Single edits to a helical minibinder against a DUF2730 family protein

A methionine, the only one in the chain after the first residue, sits among the leucines and charged side chains that line the helical site examined here. The target is a DUF2730 family protein from Gammaproteobacteria, and the binder is an 81-residue minibinder. All structures and effects on binding come from computation, and none is measured.

Target sequence: MGSPNIPLWKFIFDIIQTTFTVGITIYVWILSKHKANASRIAALEDKATEELGQVKNRLTELETRLEHLPNREAIGNIHKRLDRQAETLHKMEGALDGVNDTSKLILEVLLKGDKS

Starting binder sequence: GLEELEETAEEQREAVARVREVAARLARRQAAGDDDDEANEEILELAIEVLEAIIEALRKIAKNIYAILEVLEEELSSRNN

Predicted complex (target, then binder):
């Protein structure tokens, strides 16, 4: 480092360019991560809601068909299995609601923090 | 028939157990009360895993319901002659 001339201009320019480059890189990384997470969560929530609705509709159809059947011991086991399915679906609905609430809250925080 | 019901029920139970496991991990992370950005990102990744597990479990439940319907329709056909 024996060059005495204009090292100040180059040093200042390099600092400005480096700061700008680092800032842009950090901004792009944060924006890409939040957008990717938000898109995946929205798509998965829509798919889970659709699948839950289809399963609930099919379960309702089976319950209706079973109400028109004569009660017999062999069919009684099927009734018990359907009751367990209904209980499981209620638990899945609760889990889905919990994930939806948590995801929306945290995404709002991250998107606000990112924008701020 | 009944063999298909048992096989489908086992697949369903395994999928539901997966949901419970990942949901428990999510609940523990939320209860920790961490509020920095990296902890929040990890919670969102766990939420994605729970959603994927829920979708898979719902597909297994639907498969089990279809198997139950098939057995029921066979019983109705056999009894009605």

Round 1 makes the edit R79S, near the end of the binder's second helix, and comes out behind the starting design in the prediction. A long, positive side chain gives way to a small hydroxyl group. Neither design can be placed reliably on the target, so contacts cannot explain the difference.

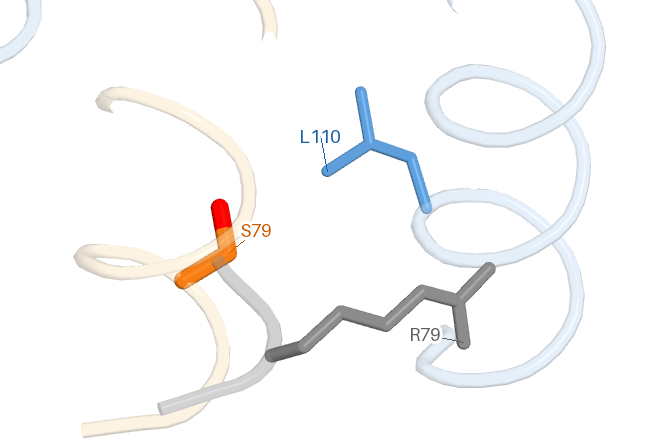
R79S near target Leu110, with the old binder laid onto the new pose; close-ups show the old side chain in gray, the new in orange and target residues in blue. In every panel, a dashed line is a polar contact in that particular model; the text goes by what most predictions agree on, which may be fewer bonds.

In round 2, E41F gives a predicted loss against the start. An aromatic ring replaces an acid early in the second helix, but the binding mode remains uncertain and the cause is unresolved.

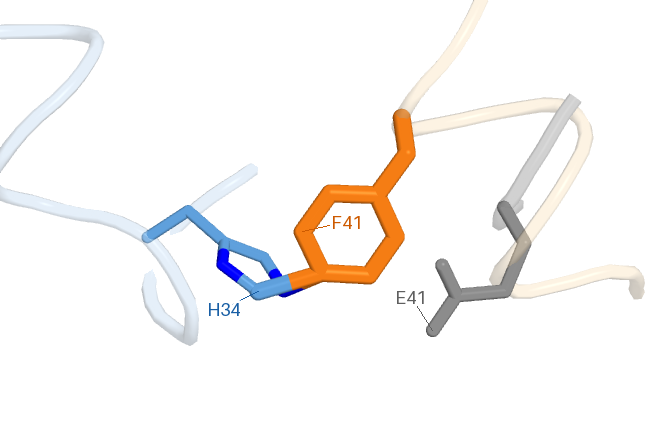
E41F near target His34, with the old binder laid onto the new pose.

Round 3 tries L58F, and the modelled interface deteriorates. The middle of the second helix stays hydrophobic while acquiring a bulkier, stiffer side chain. Without a dependable model of the complex, the loss cannot be traced to a particular contact.

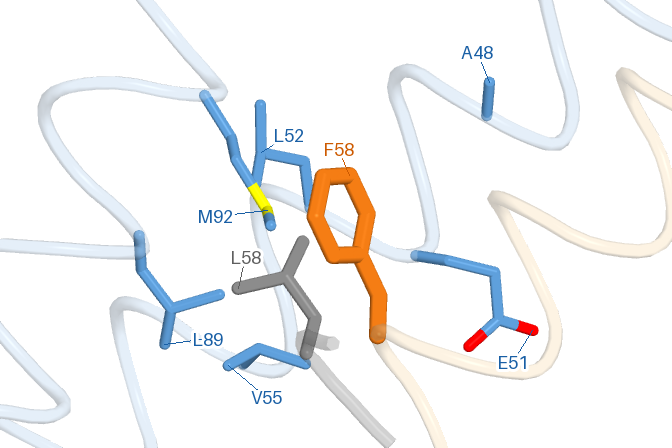
L58F with target Ala48, Glu51, Leu52, Val55, Leu89 and Met92.

R59Y, in round 4, is predicted to destabilize the complex. It trades a positive charge on the second helix for a phenol ring, again with no trustworthy placement to interpret. The starting sequence remains the best design so far.

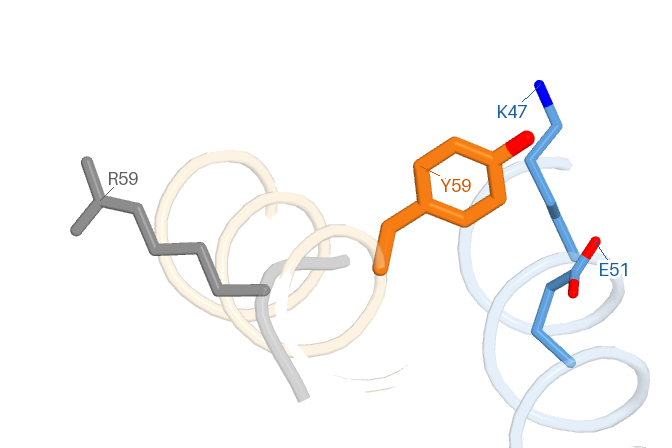
R59Y with target Lys47 and Glu51, the old binder superposed on the new pose.

Round 5 introduces A62E, which comes out ahead in the prediction. The binder now adopts a well-defined position, in which Glu62 on its second helix lies against target Arg58 and forms a salt bridge that alanine cannot make. That attraction plausibly outweighs the repulsion from nearby target Glu51. The edit is carried forward.

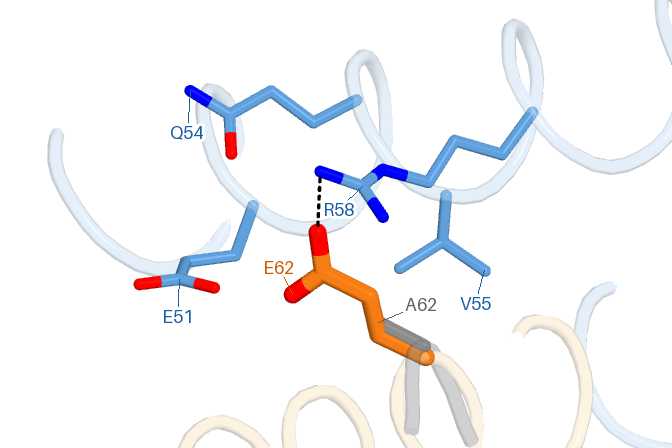
A62E with target Glu51, Gln54, Val55 and Arg58.

In round 6, L51P produces a large predicted loss relative to the A62E design. Binder Leu51, on the second helix, rests against target Ile41, Leu44, Glu45 and Val99, linking two helical stretches of the target. With proline, the binder's placement becomes uncertain again. Proline has less reach and lacks the backbone hydrogen a helix needs, so it probably damages both packing and helix. Leucine stays.

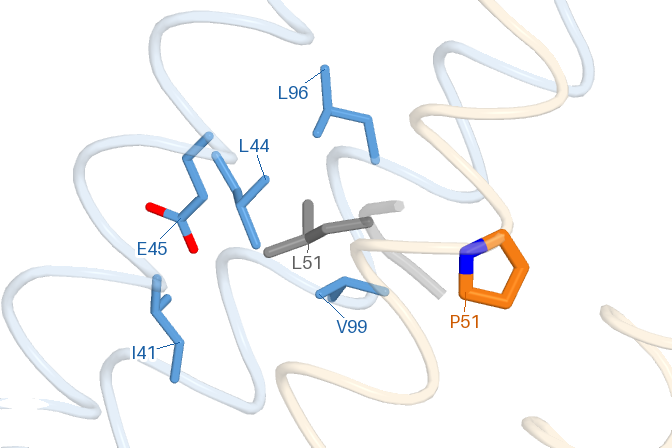
L51P with target Ile41, Leu44, Glu45, Leu96 and Val99, the variant laid onto the earlier design's pose.

Round 7 applies R79S to the A62E design, and the modelled interface improves. Binder Arg79 only grazes target Ala74, whereas Ser79 forms a hydrogen bond with target Arg72. Since the same edit falls behind in round 1, its value appears to depend on the rest of the binder being seated. The best design so far now carries A62E and R79S.

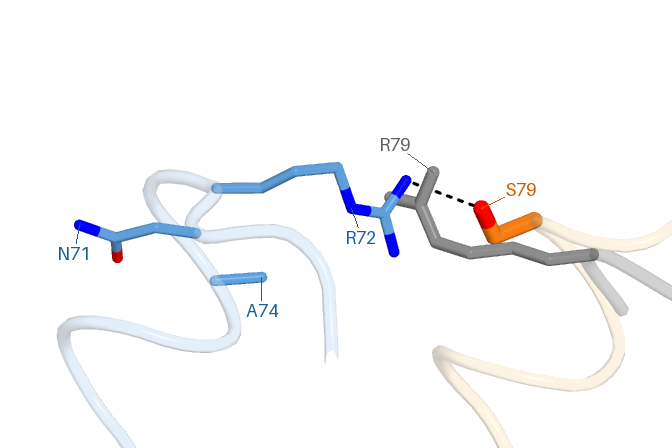
R79S with target Asn71, Arg72 and Ala74.

L69E, in round 8, yields a large predicted gain. Binder Leu69, late in the second helix, makes only marginal contact with target Leu62 and Arg65. Glu69 packs against that leucine and forms a salt bridge with the arginine, suggesting that its carbon stem and charged tip each find a suitable partner. Elsewhere, binder Glu62 gains contact with target Val55, while binder Leu72 parts from target Leu69. The edit joins A62E and R79S.

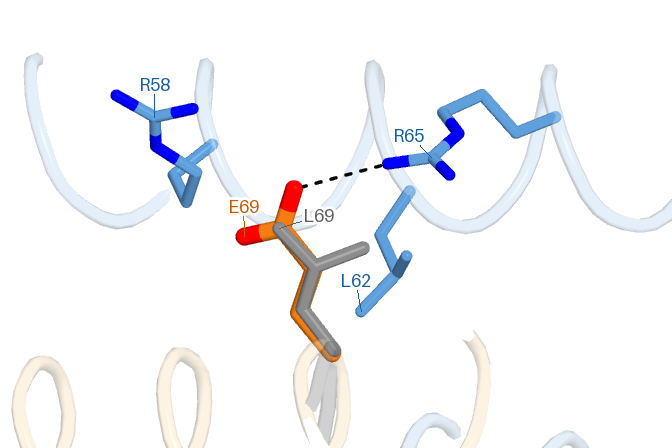
L69E with target Arg58, Leu62 and Arg65.

Round 9 tests I48R, which comes out far behind the best design so far in the prediction. Binder Ile48, on the second helix, sits against target Arg40 and Ile41. Arg48 touches target Ile41 and Leu44 but brings a positive charge close to Arg40, whose salt bridge to binder Glu52 disappears. Repulsion between the arginines is a likely cause, and the edit is dropped.

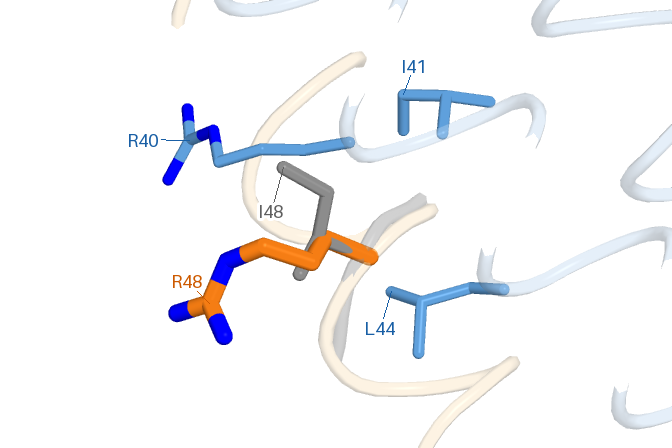
I48R with target Arg40, Ile41 and Leu44.

With L44W in round 10, the modelled interface deteriorates. Binder Leu44, early in the second helix, nestles among target Ser103, Ile106, Leu107 and Leu110. Tryptophan keeps Ile106 and Leu110 but exchanges the others for target Asn37, Ala38 and Ile41. Binder Asn40 also loses its packing with target Ile106 and Leu110, although binder Ile68 picks up target Ile78. The ring seems too large for the space leucine fills, and it is not kept.

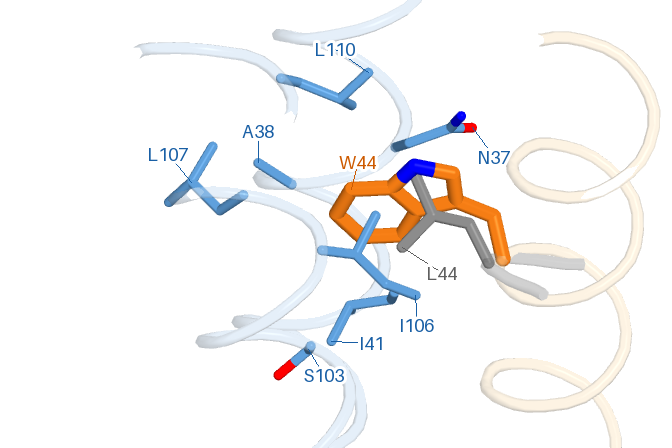
L44W with target Asn37, Ala38, Ile41, Ser103, Ile106, Leu107 and Leu110.

Round 11, R59N, leaves the prediction about level. Binder Arg59 forms a salt bridge with target Glu51 but also lies near the positive target Lys47, while Asn59 merely brushes Glu51. Removing an attraction and a repulsion together may roughly cancel out. Arg59 is retained.

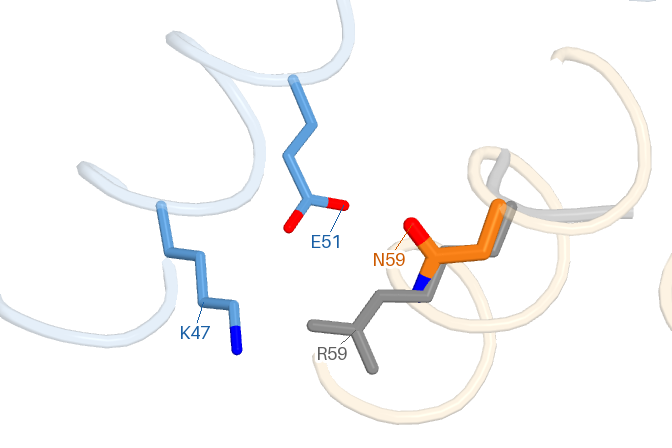
R59N with target Lys47 and Glu51.

In round 12, L44D is predicted to destabilize the complex severely. Aspartate forms a hydrogen bond with target Asn37 and touches Asn37 and Ile41, but it gives up all of leucine's packing with target Ser103, Ile106, Leu107 and Leu110. Binder Asn40 again loses its hold on Ile106 and Leu110. Together with L44W, this suggests that the patch suits a medium-sized hydrophobic side chain, and binder Leu44 remains.

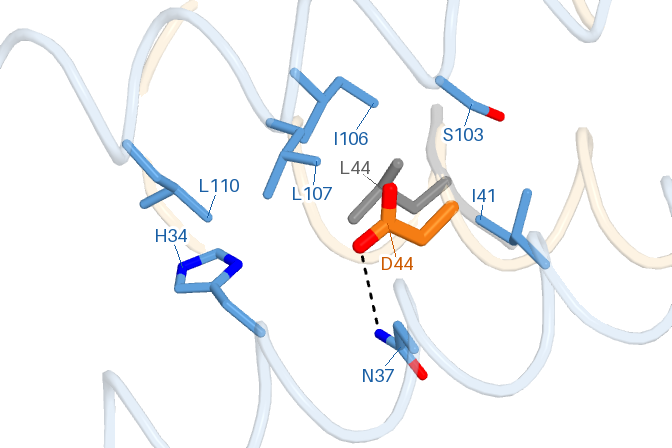
L44D with target His34, Asn37, Ile41, Ser103, Ile106, Leu107 and Leu110.

Round 13 makes the edit Y66D, with no clear predicted change. Binder Tyr66, on the second helix, lies along target Arg58 and hydrogen-bonds to it. Asp66 forms a salt bridge with the same arginine, while binder Ile65 loses contact with target Leu59. The charge pair apparently makes up for the lost contacts and no more, so tyrosine stays.

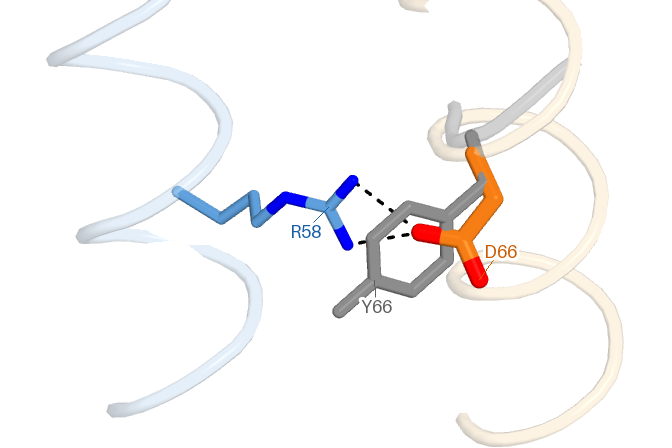
Y66D with target Arg58.

After E52I in round 14, the modelled interface is about as favorable as before. Isoleucine preserves this second-helix position's contact with target Leu44 but cannot form glutamate's salt bridge with target Arg40, and binder Leu51 loses touch with target Ile41. The bridge thus seems dispensable, which suggests that its loss alone does not account for round 9. The edit is not carried forward.

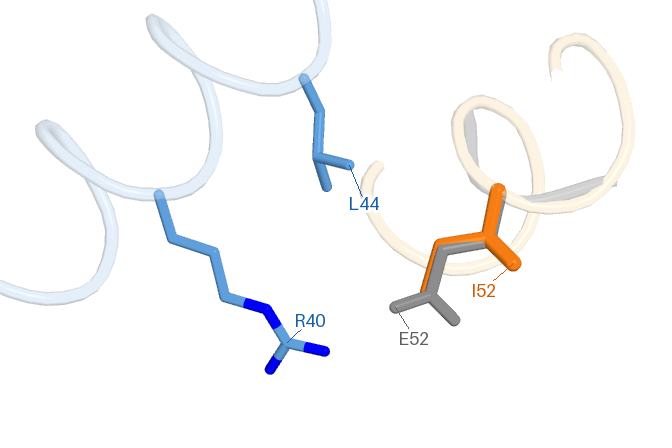
E52I with target Arg40 and Leu44.

Round 15 tries I54M and returns a predicted loss. Either side chain at this second-helix position contacts target Ala95 and Leu96, but the surrounding packing shifts. Target Met92 gains binder Ala57 and Ile61 as neighbors and loses binder Val19, while binder Leu51 and Ile61 separate from target Ile41 and Thr88, respectively. The branched isoleucine may hold this region in a better arrangement than flexible methionine does, and it is retained.

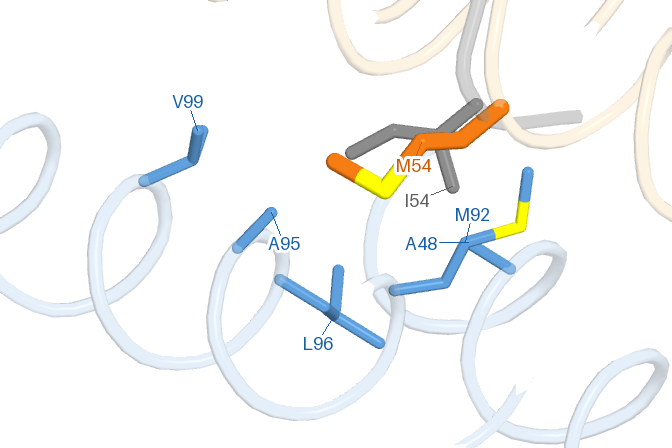
I54M with target Ala48, Met92, Ala95, Leu96 and Val99.

In round 16, Q12N comes out far behind in the prediction and is set aside. Binder Gln12, on the first helix, forms a hydrogen bond with target Gln85, and so does asparagine, which is one methylene shorter. The only other change is a regained contact between binder Leu72 and target Leu69, so the contacts do not explain the loss.

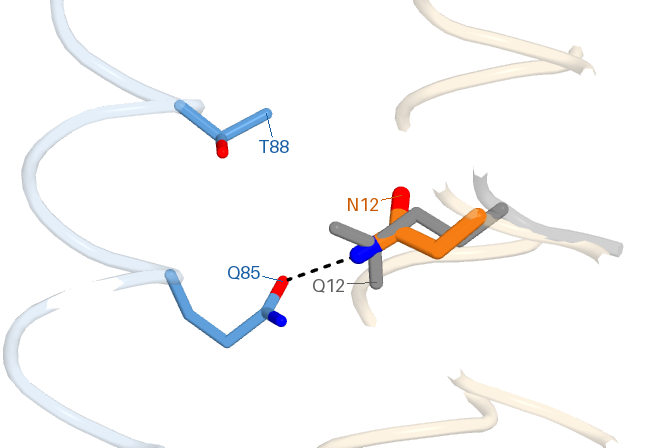
Q12N with target Gln85 and Thr88.

The best design overall is that of round 8, which combines A62E, L69E and R79S. It comes out far ahead of the start in the prediction, and its interface is modelled with confidence.

Final binder sequence: GLEELEETAEEQREAVARVREVAARLARRQAAGDDDDEANEEILELAIEVLEAIIEALRKIEKNIYAIEEVLEEELSSSNN

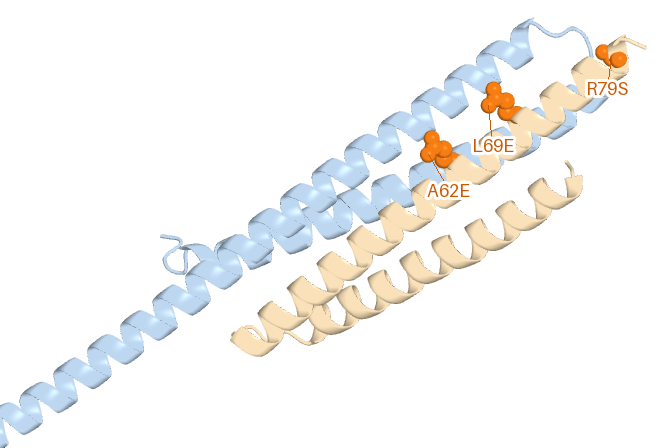
The final complex, with the target in pale blue, the binder in pale orange and the side chains that differ from the start as orange spheres.

The predictions favor a binder whose second helix lays an aliphatic stripe along the target's helices. Binder Leu44 meets the patch around target Ile106 and Leu107, binder Ile48 and Leu51 cover target Ile41, and binder Ile54 meets target Ala95 and Leu96. Binder Leu58 reaches target Met92, as do Val16 and Val19 from the first helix. On that helix, glutamine at position 12 is strongly preferred to asparagine opposite target Gln85.

Farther along the second helix, the predictions favor glutamate at position 69, facing target Arg65, and at position 62, near target Arg58. Serine at position 79 helps with Glu62 already present. In the final model, however, Glu62 packs against target Val55, and neither its earlier salt bridge nor the Ser79 hydrogen bond appears, so those bonds are less certain than the Glu69 salt bridge. Binder positions 52, 59 and 66 tolerate isoleucine, asparagine and aspartate, respectively. The modelled outcomes argue against proline at position 51, a positive charge at 48 beside target Arg40, a very bulky or acidic side chain at 44, and methionine at 54.